Target, the Nudix hydrolase domain of zebrafish m7GpppN-mRNA hydrolase NUDT17: SRGVDVGVAVLLQSANQKLLLTRRASSLRSFPNVWVPPGGHVELDEKLLDAGLRELLEETGLNLSPDEICSRLLGLWESVYPPMLTIGLPKRHHIVTYILLKSSQTHLQIQASLRPDPAEVSACVWVDADLVKAVVSAVDGEKECVQIPADL

Starting nanobody: QVQLVESGGGSVQAGGSLRLSCAASGRTSSIDVMAWFRQAPGKERENVAVIVLKDGSTYYAESVKGRFTISRDNAKNTVYLQMNSLKPEDTAVYYCAALQIIRGPPPFLGLLIYWGQGTQVTVSS

Structure prediction before any mutation:
Amino acid sequence: SRGVDVGVAVLLQSANQKLLLTRRASSLRSFPNVWVPPGGHVELDEKLLDAGLRELLEETGLNLSPDEICSRLLGLWESVYPPMLTIGLPKRHHIVTYILLKSSQTHLQIQASLRPDPAEVSACVWVDADLVKAVVSAVDGEKECVQIPADL
Amino acid sequence: QVQLVESGGGSVQAGGSLRLSCAASGRTSSIDVMAWFRQAPGKERENVAVIVLKDGSTYYAESVKGRFTISRDNAKNTVYLQMNSLKPEDTAVYYCAALQIIRGPPPFLGLLIYWGQGTQVTVSS
Repeated sequence: SRGVDVGVAVLLQSANQKLLLTRRASSLRSFPNVWVPPGGHVELDEKLLDAGLRELLEETGLNLSPDEICSRLLGLWESVYPPMLTIGLPKRHHIVTYILLKSSQTHLQIQASLRPDPAEVSACVWVDADLVKAVVSAVDGEKECVQIPADL
Repeated sequence: QVQLVESGGGSVQAGGSLRLSCAASGRTSSIDVMAWFRQAPGKERENVAVIVLKDGSTYYAESVKGRFTISRDNAKNTVYLQMNSLKPEDTAVYYCAALQIIRGPPPFLGLLIYWGQGTQVTVSS
């Protein structure tokens, strides 16, 4: 079918400037062992921040309220899936919104509250911002940016 | 599979220099970013320097800016870390890392990370 899937990816930043990644469980059928930010599909009638917090809770056990964090929309990523120009028109458009969540806790304080779901997440790691900047730089210019209306 | 072999570690007096090398072999065409990390006893592993292979952009930890330089030789699939003006606090095991960016279906842009075995650097006062 044709449509637009909306996802959210959460860049949880600690007070001491580290970002959380989760490693996908080795038992998963797609993309096992890949390090990703917490995230997933935005459900019907769900606000982006709520979706991000729900996915964070489901994957890592962190139960953060909107009052405990500062949030900021960083941007979005668009892809066309499958990339099927040789087979016909693309069937799905995927838009992933990246949200920065800033916590007042250090990564060690947050680490103490992590309860990863082993069916989905095999490990968590905190990475420095410079590594994230390098990854972003490596993909810069590969995909079109699409604005998400603020009242989604 | 990507294999990474570090070399160049050793002991040096404060103020001295060392050059680390990291040779990559295997399926290296899929690697997007190379980096050096270090881990001192009792501390977490930390990123030291990063190089983006497609355009040569570099990033450095604040503690090493101006003293360390990451560079590459694409013909040999080798990345270097030139470490100048070494201090005792630079003492650590240094690890090379190769990052493959995975462009999968939403919601993610992800990373596979390959690590070397590490090489010891010791800086005496």

Both chains are numbered sequentially. The site combines a target helix bearing L131, A134, V135 and A138 with strands and loops around target F31, V34, W35 and W77. The nanobody's CDR2 lies against the helix, while CDR3 spans both surfaces. All structures and effects on binding are computed estimates, untested by experiment.

Trial 1, L99M/I101L, ranks far worse than the starting design. Both CDR3 positions keep their helix partners, target L131 for position 99 and target V135 and V139 for 101. Binder K54, however, loses its hydrogen bonds to the target backbone at A138 and D140, suggesting that even conservative changes of shape can disturb neighboring CDR2.

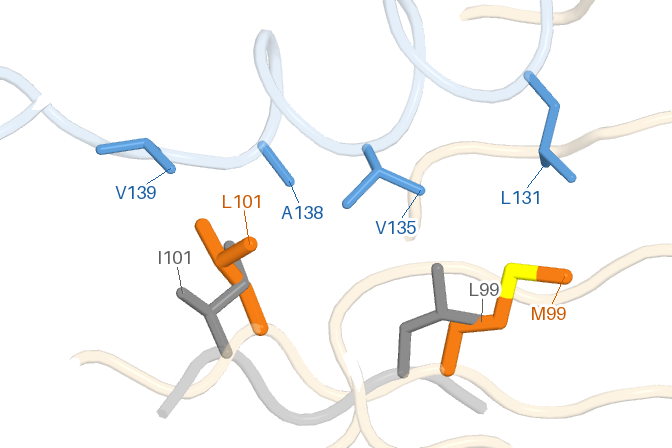
L99M/I101L near target L131, V135 and V139, with old side chains gray, new ones orange and target residues blue. Here and below, any dashes link polar atoms that lie close in one sampled model; a bond that most other predictions lack is treated as absent in the text.

In trial 2, D55T/G110I also ranks far worse, and no reliable pose emerges. Originally, binder D55 grazes target S137, and G110 lies beside target V34, W35 and V36. Isoleucine may not fit where glycine does, although neither mutation is tested alone.

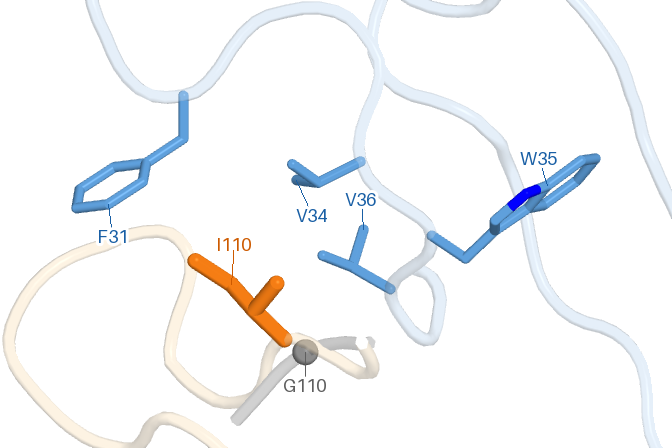
G110I beside target V34, W35 and V36.

Trial 3 introduces V33L/P107S, which ranks better and becomes the current lead. In CDR1, the longer leucine rests against target A134, V135 and A138, plausibly filling space that valine leaves open. CDR3 position 107 makes only slight contact before and after, while binder Y59 gains a hydrogen bond to target S137.

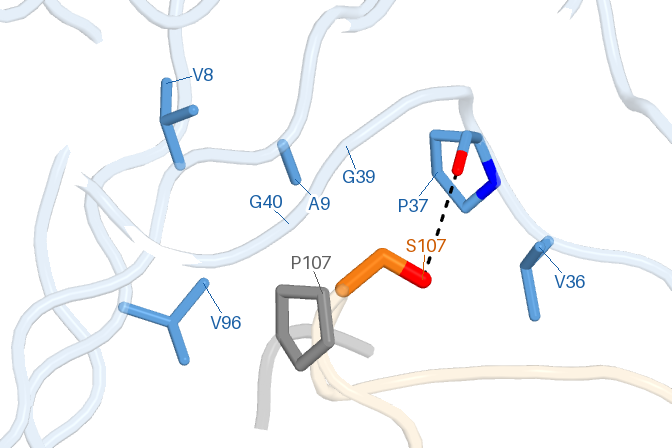
P107S near target V36, P37 and V96.

R103A/P105I/L111N, in trial 4, ranks far worse than the current lead. It alters three CDR3 anchors: the salt bridge to target E142, the proline against target F31 and the leucine against target V135. With no dependable pose, their contributions cannot be separated.

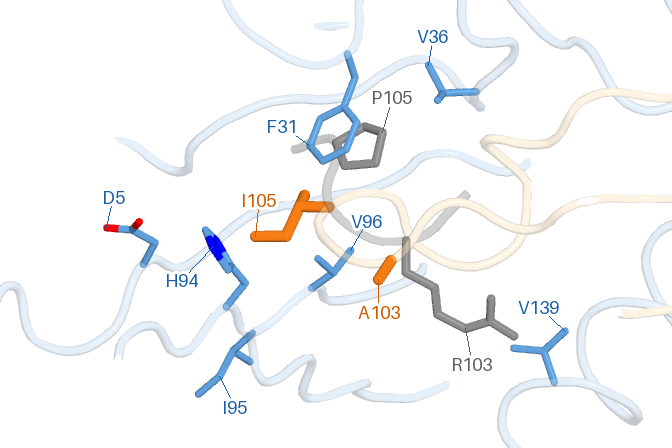
R103A/P105I with target F31, H94 and V139.

Trial 5, L33V/I102P/S107P, ranks far worse. The pose shifts, valine only skims the helix, and neither proline holds a steady contact, whereas I102 meets target F31 and V34. Because the mutations also undo trial 3, the loss cannot be assigned to I102P alone.

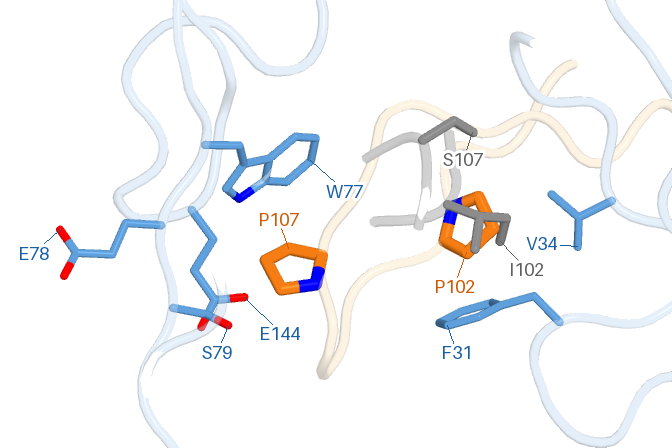
I102P/S107P near target F31, V34 and W77, with the old binder overlaid on the new pose.

With L99V/F108H/L111H, trial 6 ranks far worse and yields no reliable pose. In the current lead, L99 grazes target L131, F108 lies against target W77 and V96, and L111 meets target V135. The more polar histidines probably suit these hydrophobic surfaces poorly.

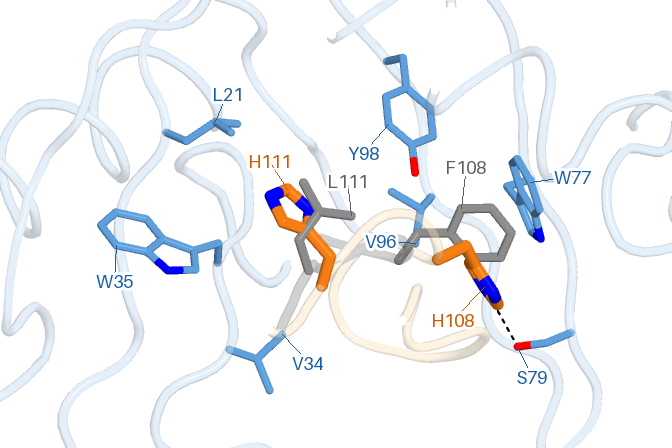
F108H/L111H among target W35, W77 and V96.

Trial 7 combines V52R/P106E/S107I and ranks far worse. R52 and E106 form hydrogen bonds to target S137 and S30, respectively, and I107 reaches target R24 and F31. Yet binder positions 50 and 52 lose target A134, and K54 loses target A138, so the new contacts apparently do not compensate for a looser fit along the helix.

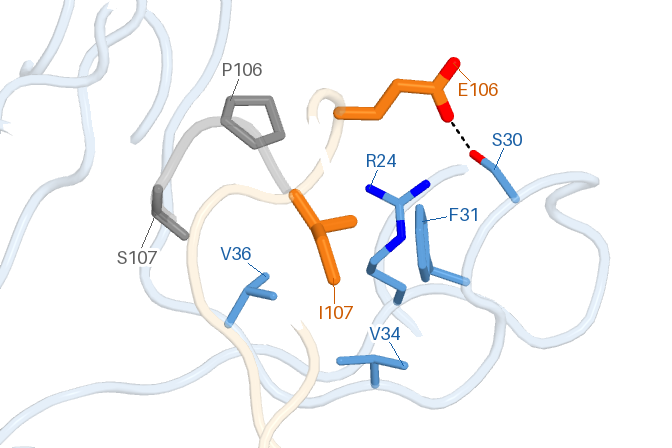
P106E/S107I near target R24, S30 and F31, with the old binder overlaid on the new pose.

In trial 8, Y59D/F108M ranks far worse. Aspartate gives up the CDR2 tyrosine's contacts with target K133, A134 and S137, while methionine keeps target V96 but loses W77. The broad surface of either ring may matter.

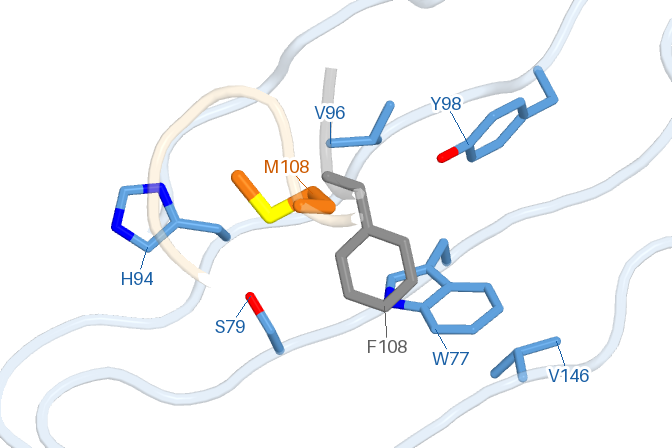
F108M beside target W77 and V96.

Trial 9, I102F/R103H, ranks worse. Phenylalanine retains isoleucine's contacts with target F31 and V34, but histidine trades the salt bridge to target E142 for contact with target W77. Being shorter than arginine and mostly neutral, it is the likelier cause.

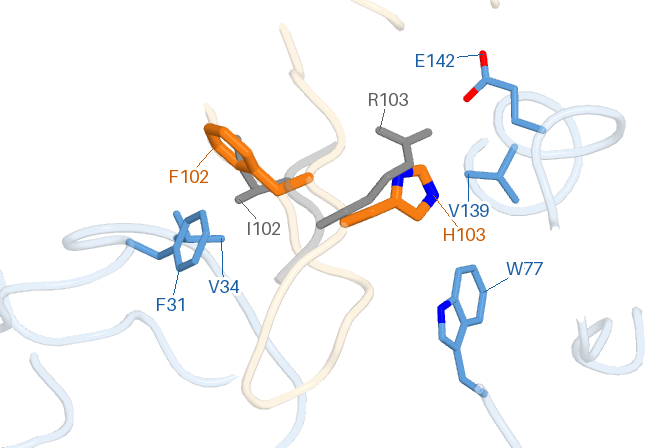
I102F/R103H with target F31, V34, W77 and E142.

S107Y/L111Y ranks better in trial 10 and becomes the current lead. Where serine makes little contact, Y107 reaches target G7, G40 and H41, hydrogen bonding to the histidine. Y111 keeps the backbone hydrogen bond to target W35, and its side chain meets target L21 and W35 instead of V135. The larger rings plausibly outweigh some lost helix contacts elsewhere.

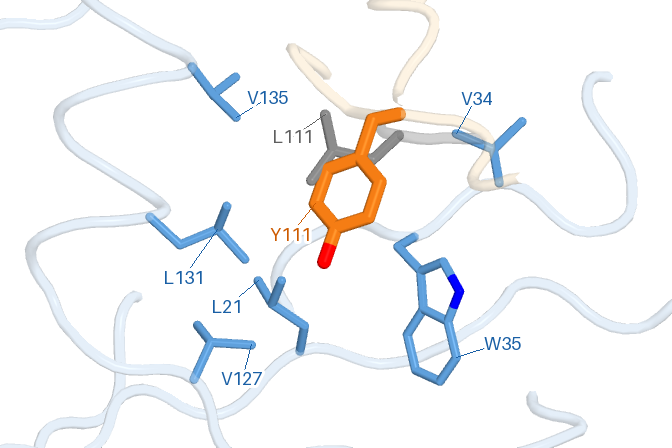
L111Y among target L21, W35 and V135.

Trial 11 applies Y59R/R103F/Y111W and ranks far worse. All three positions still touch the target, and W111 preserves the tyrosine's contacts. However, R59 lacks the hydrogen bond to target S137, and F103 exchanges the salt bridge for contact with target V139 and K143. As in trial 9, the missing charge pair may contribute.

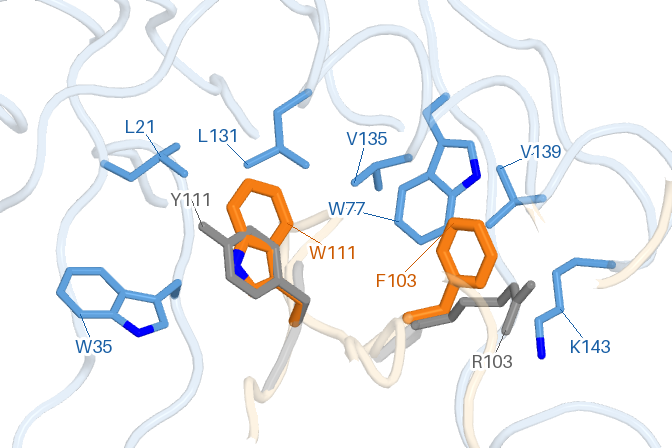
R103F/Y111W with target L21, W35, W77 and K143.

In trial 12, D55N/Y59F/I102P ranks better and is carried forward. N55 now grazes target S137, F59 lies against target K133 and A134 without tyrosine's hydrogen bond, and P102 keeps target F31 and V34. Binder L33 regains target A138, and L109 gains target P37 and Y98. Proline may stiffen CDR3 favorably in this background, but its effect is not isolated.

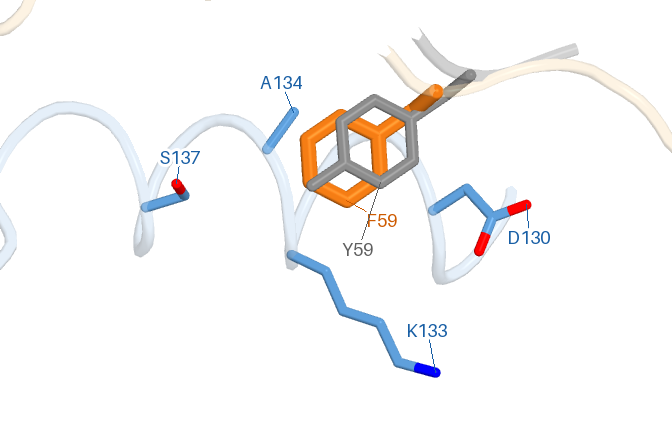
Y59F beside target K133, A134 and S137.

Trial 13, Y107S/Y111L, ranks far worse. In the current lead, Y107 has settled against target S79 and C145, with a backbone hydrogen bond to the former. After mutation the pose shifts: S107 bonds to target H94, and L111 loses target L21 and W35. This reversal of trial 10 supports the tyrosines as a pair.

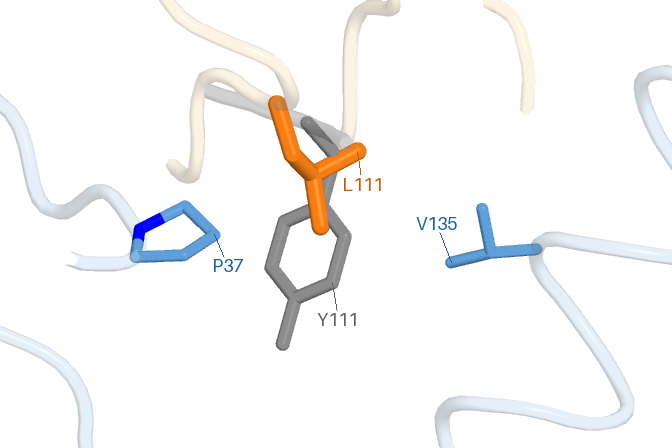
Y111L near target P37 and V135, with the old binder overlaid on the new pose.

P102L/Y107N, in trial 14, ranks far worse. Leucine keeps target F31 and V34, but asparagine leaves target S79 and C145 for V36 and P37. Binder F108, L109 and Y111 also shed contacts, suggesting that the replaced residues help organize the loop.

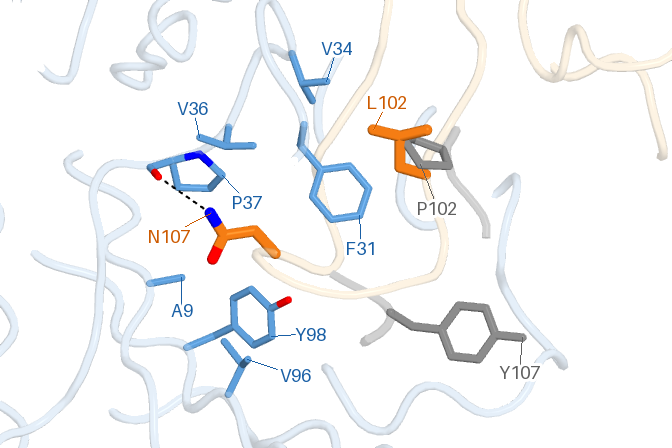
P102L/Y107N near target F31, V34, V36 and P37, with the old binder overlaid on the new pose.

Trial 15 introduces D32K/I101D/P102F and ranks far worse, with no dependable pose. Binder D32 originally only skims target A138, and phenylalanine at 102 keeps its contacts in trial 9. Suspicion therefore falls on I101D, which puts a charge where isoleucine meets target V135 and V139.

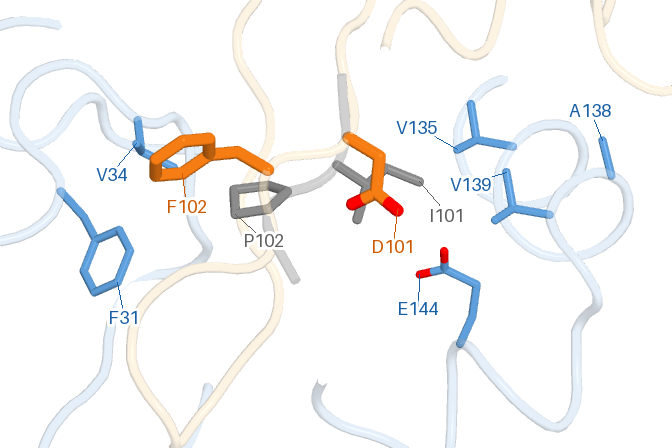
I101D/P102F with target F31, V34, V135 and V139.

With L33V/Y107P/Y111L, trial 16 ranks far worse. Valine again hardly reaches the helix, proline loses target C145 despite gaining other neighbors, and leucine keeps the backbone bond to target W35 but loses target L21. The smaller side chains appear to fill the site less well.

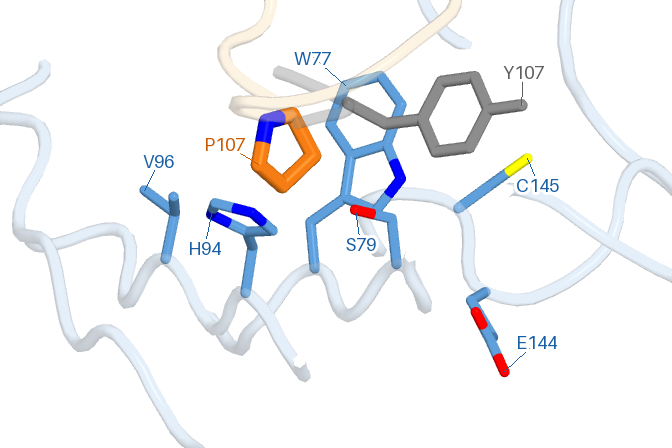
Y107P among target W77, S79, H94 and C145.

Trial 17, L33F/Y111R, ranks far worse and gives no reliable pose. Phenylalanine may crowd the helix where leucine fits, while arginine would bring a charge to hydrophobic target L21, W35 and V135.

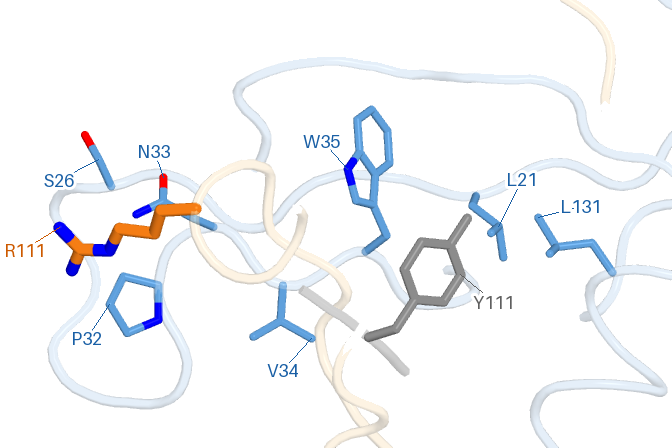
Y111R near target L21 and W35, with the variant overlaid on the earlier pose.

The best design comes from trial 12, carries V33L/D55N/Y59F/I102P/P107Y/L111Y and ranks far better than the start: QVQLVESGGGSVQAGGSLRLSCAASGRTSSIDLMAWFRQAPGKERENVAVIVLKNGSTFYAESVKGRFTISRDNAKNTVYLQMNSLKPEDTAVYYCAALQIPRGPPYFLGYLIYWGQGTQVTVSS

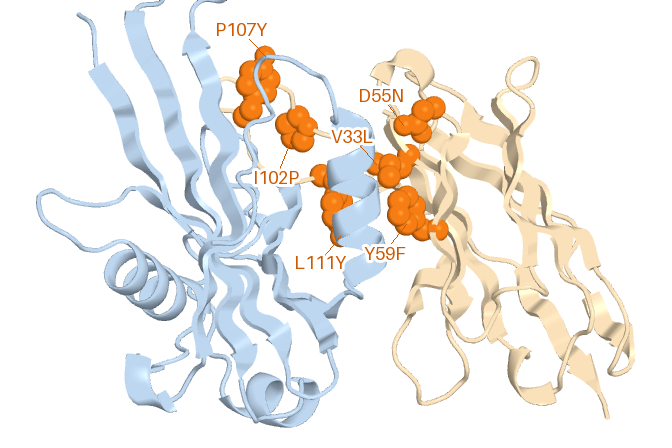
The final complex, with the target pale blue, the binder pale orange and side chains that differ from the start as orange spheres.

The predictions favor a closely fitted, largely hydrophobic interface with a few polar anchors. Along the target helix, they favor aliphatic binder residues L33, V50, V52 and I101, an aromatic ring at 59, K54 bonding to the target backbone and R103 paired with target E142. Across the strands and loops, they favor binder Y107 against target S79 and C145, and Y111 against target L21, W35 and V135 with its backbone bond intact. Nonpolar P102, F108, L109 and L112 complete this face of the binder.

Variants rank worse when they put charged or strongly polar side chains at 101 or 111, remove the arginine at 103, replace Y107 or F108, or add bulk at L33 or G110. Because every trial combines mutations, these preferences remain inferences about predicted binding.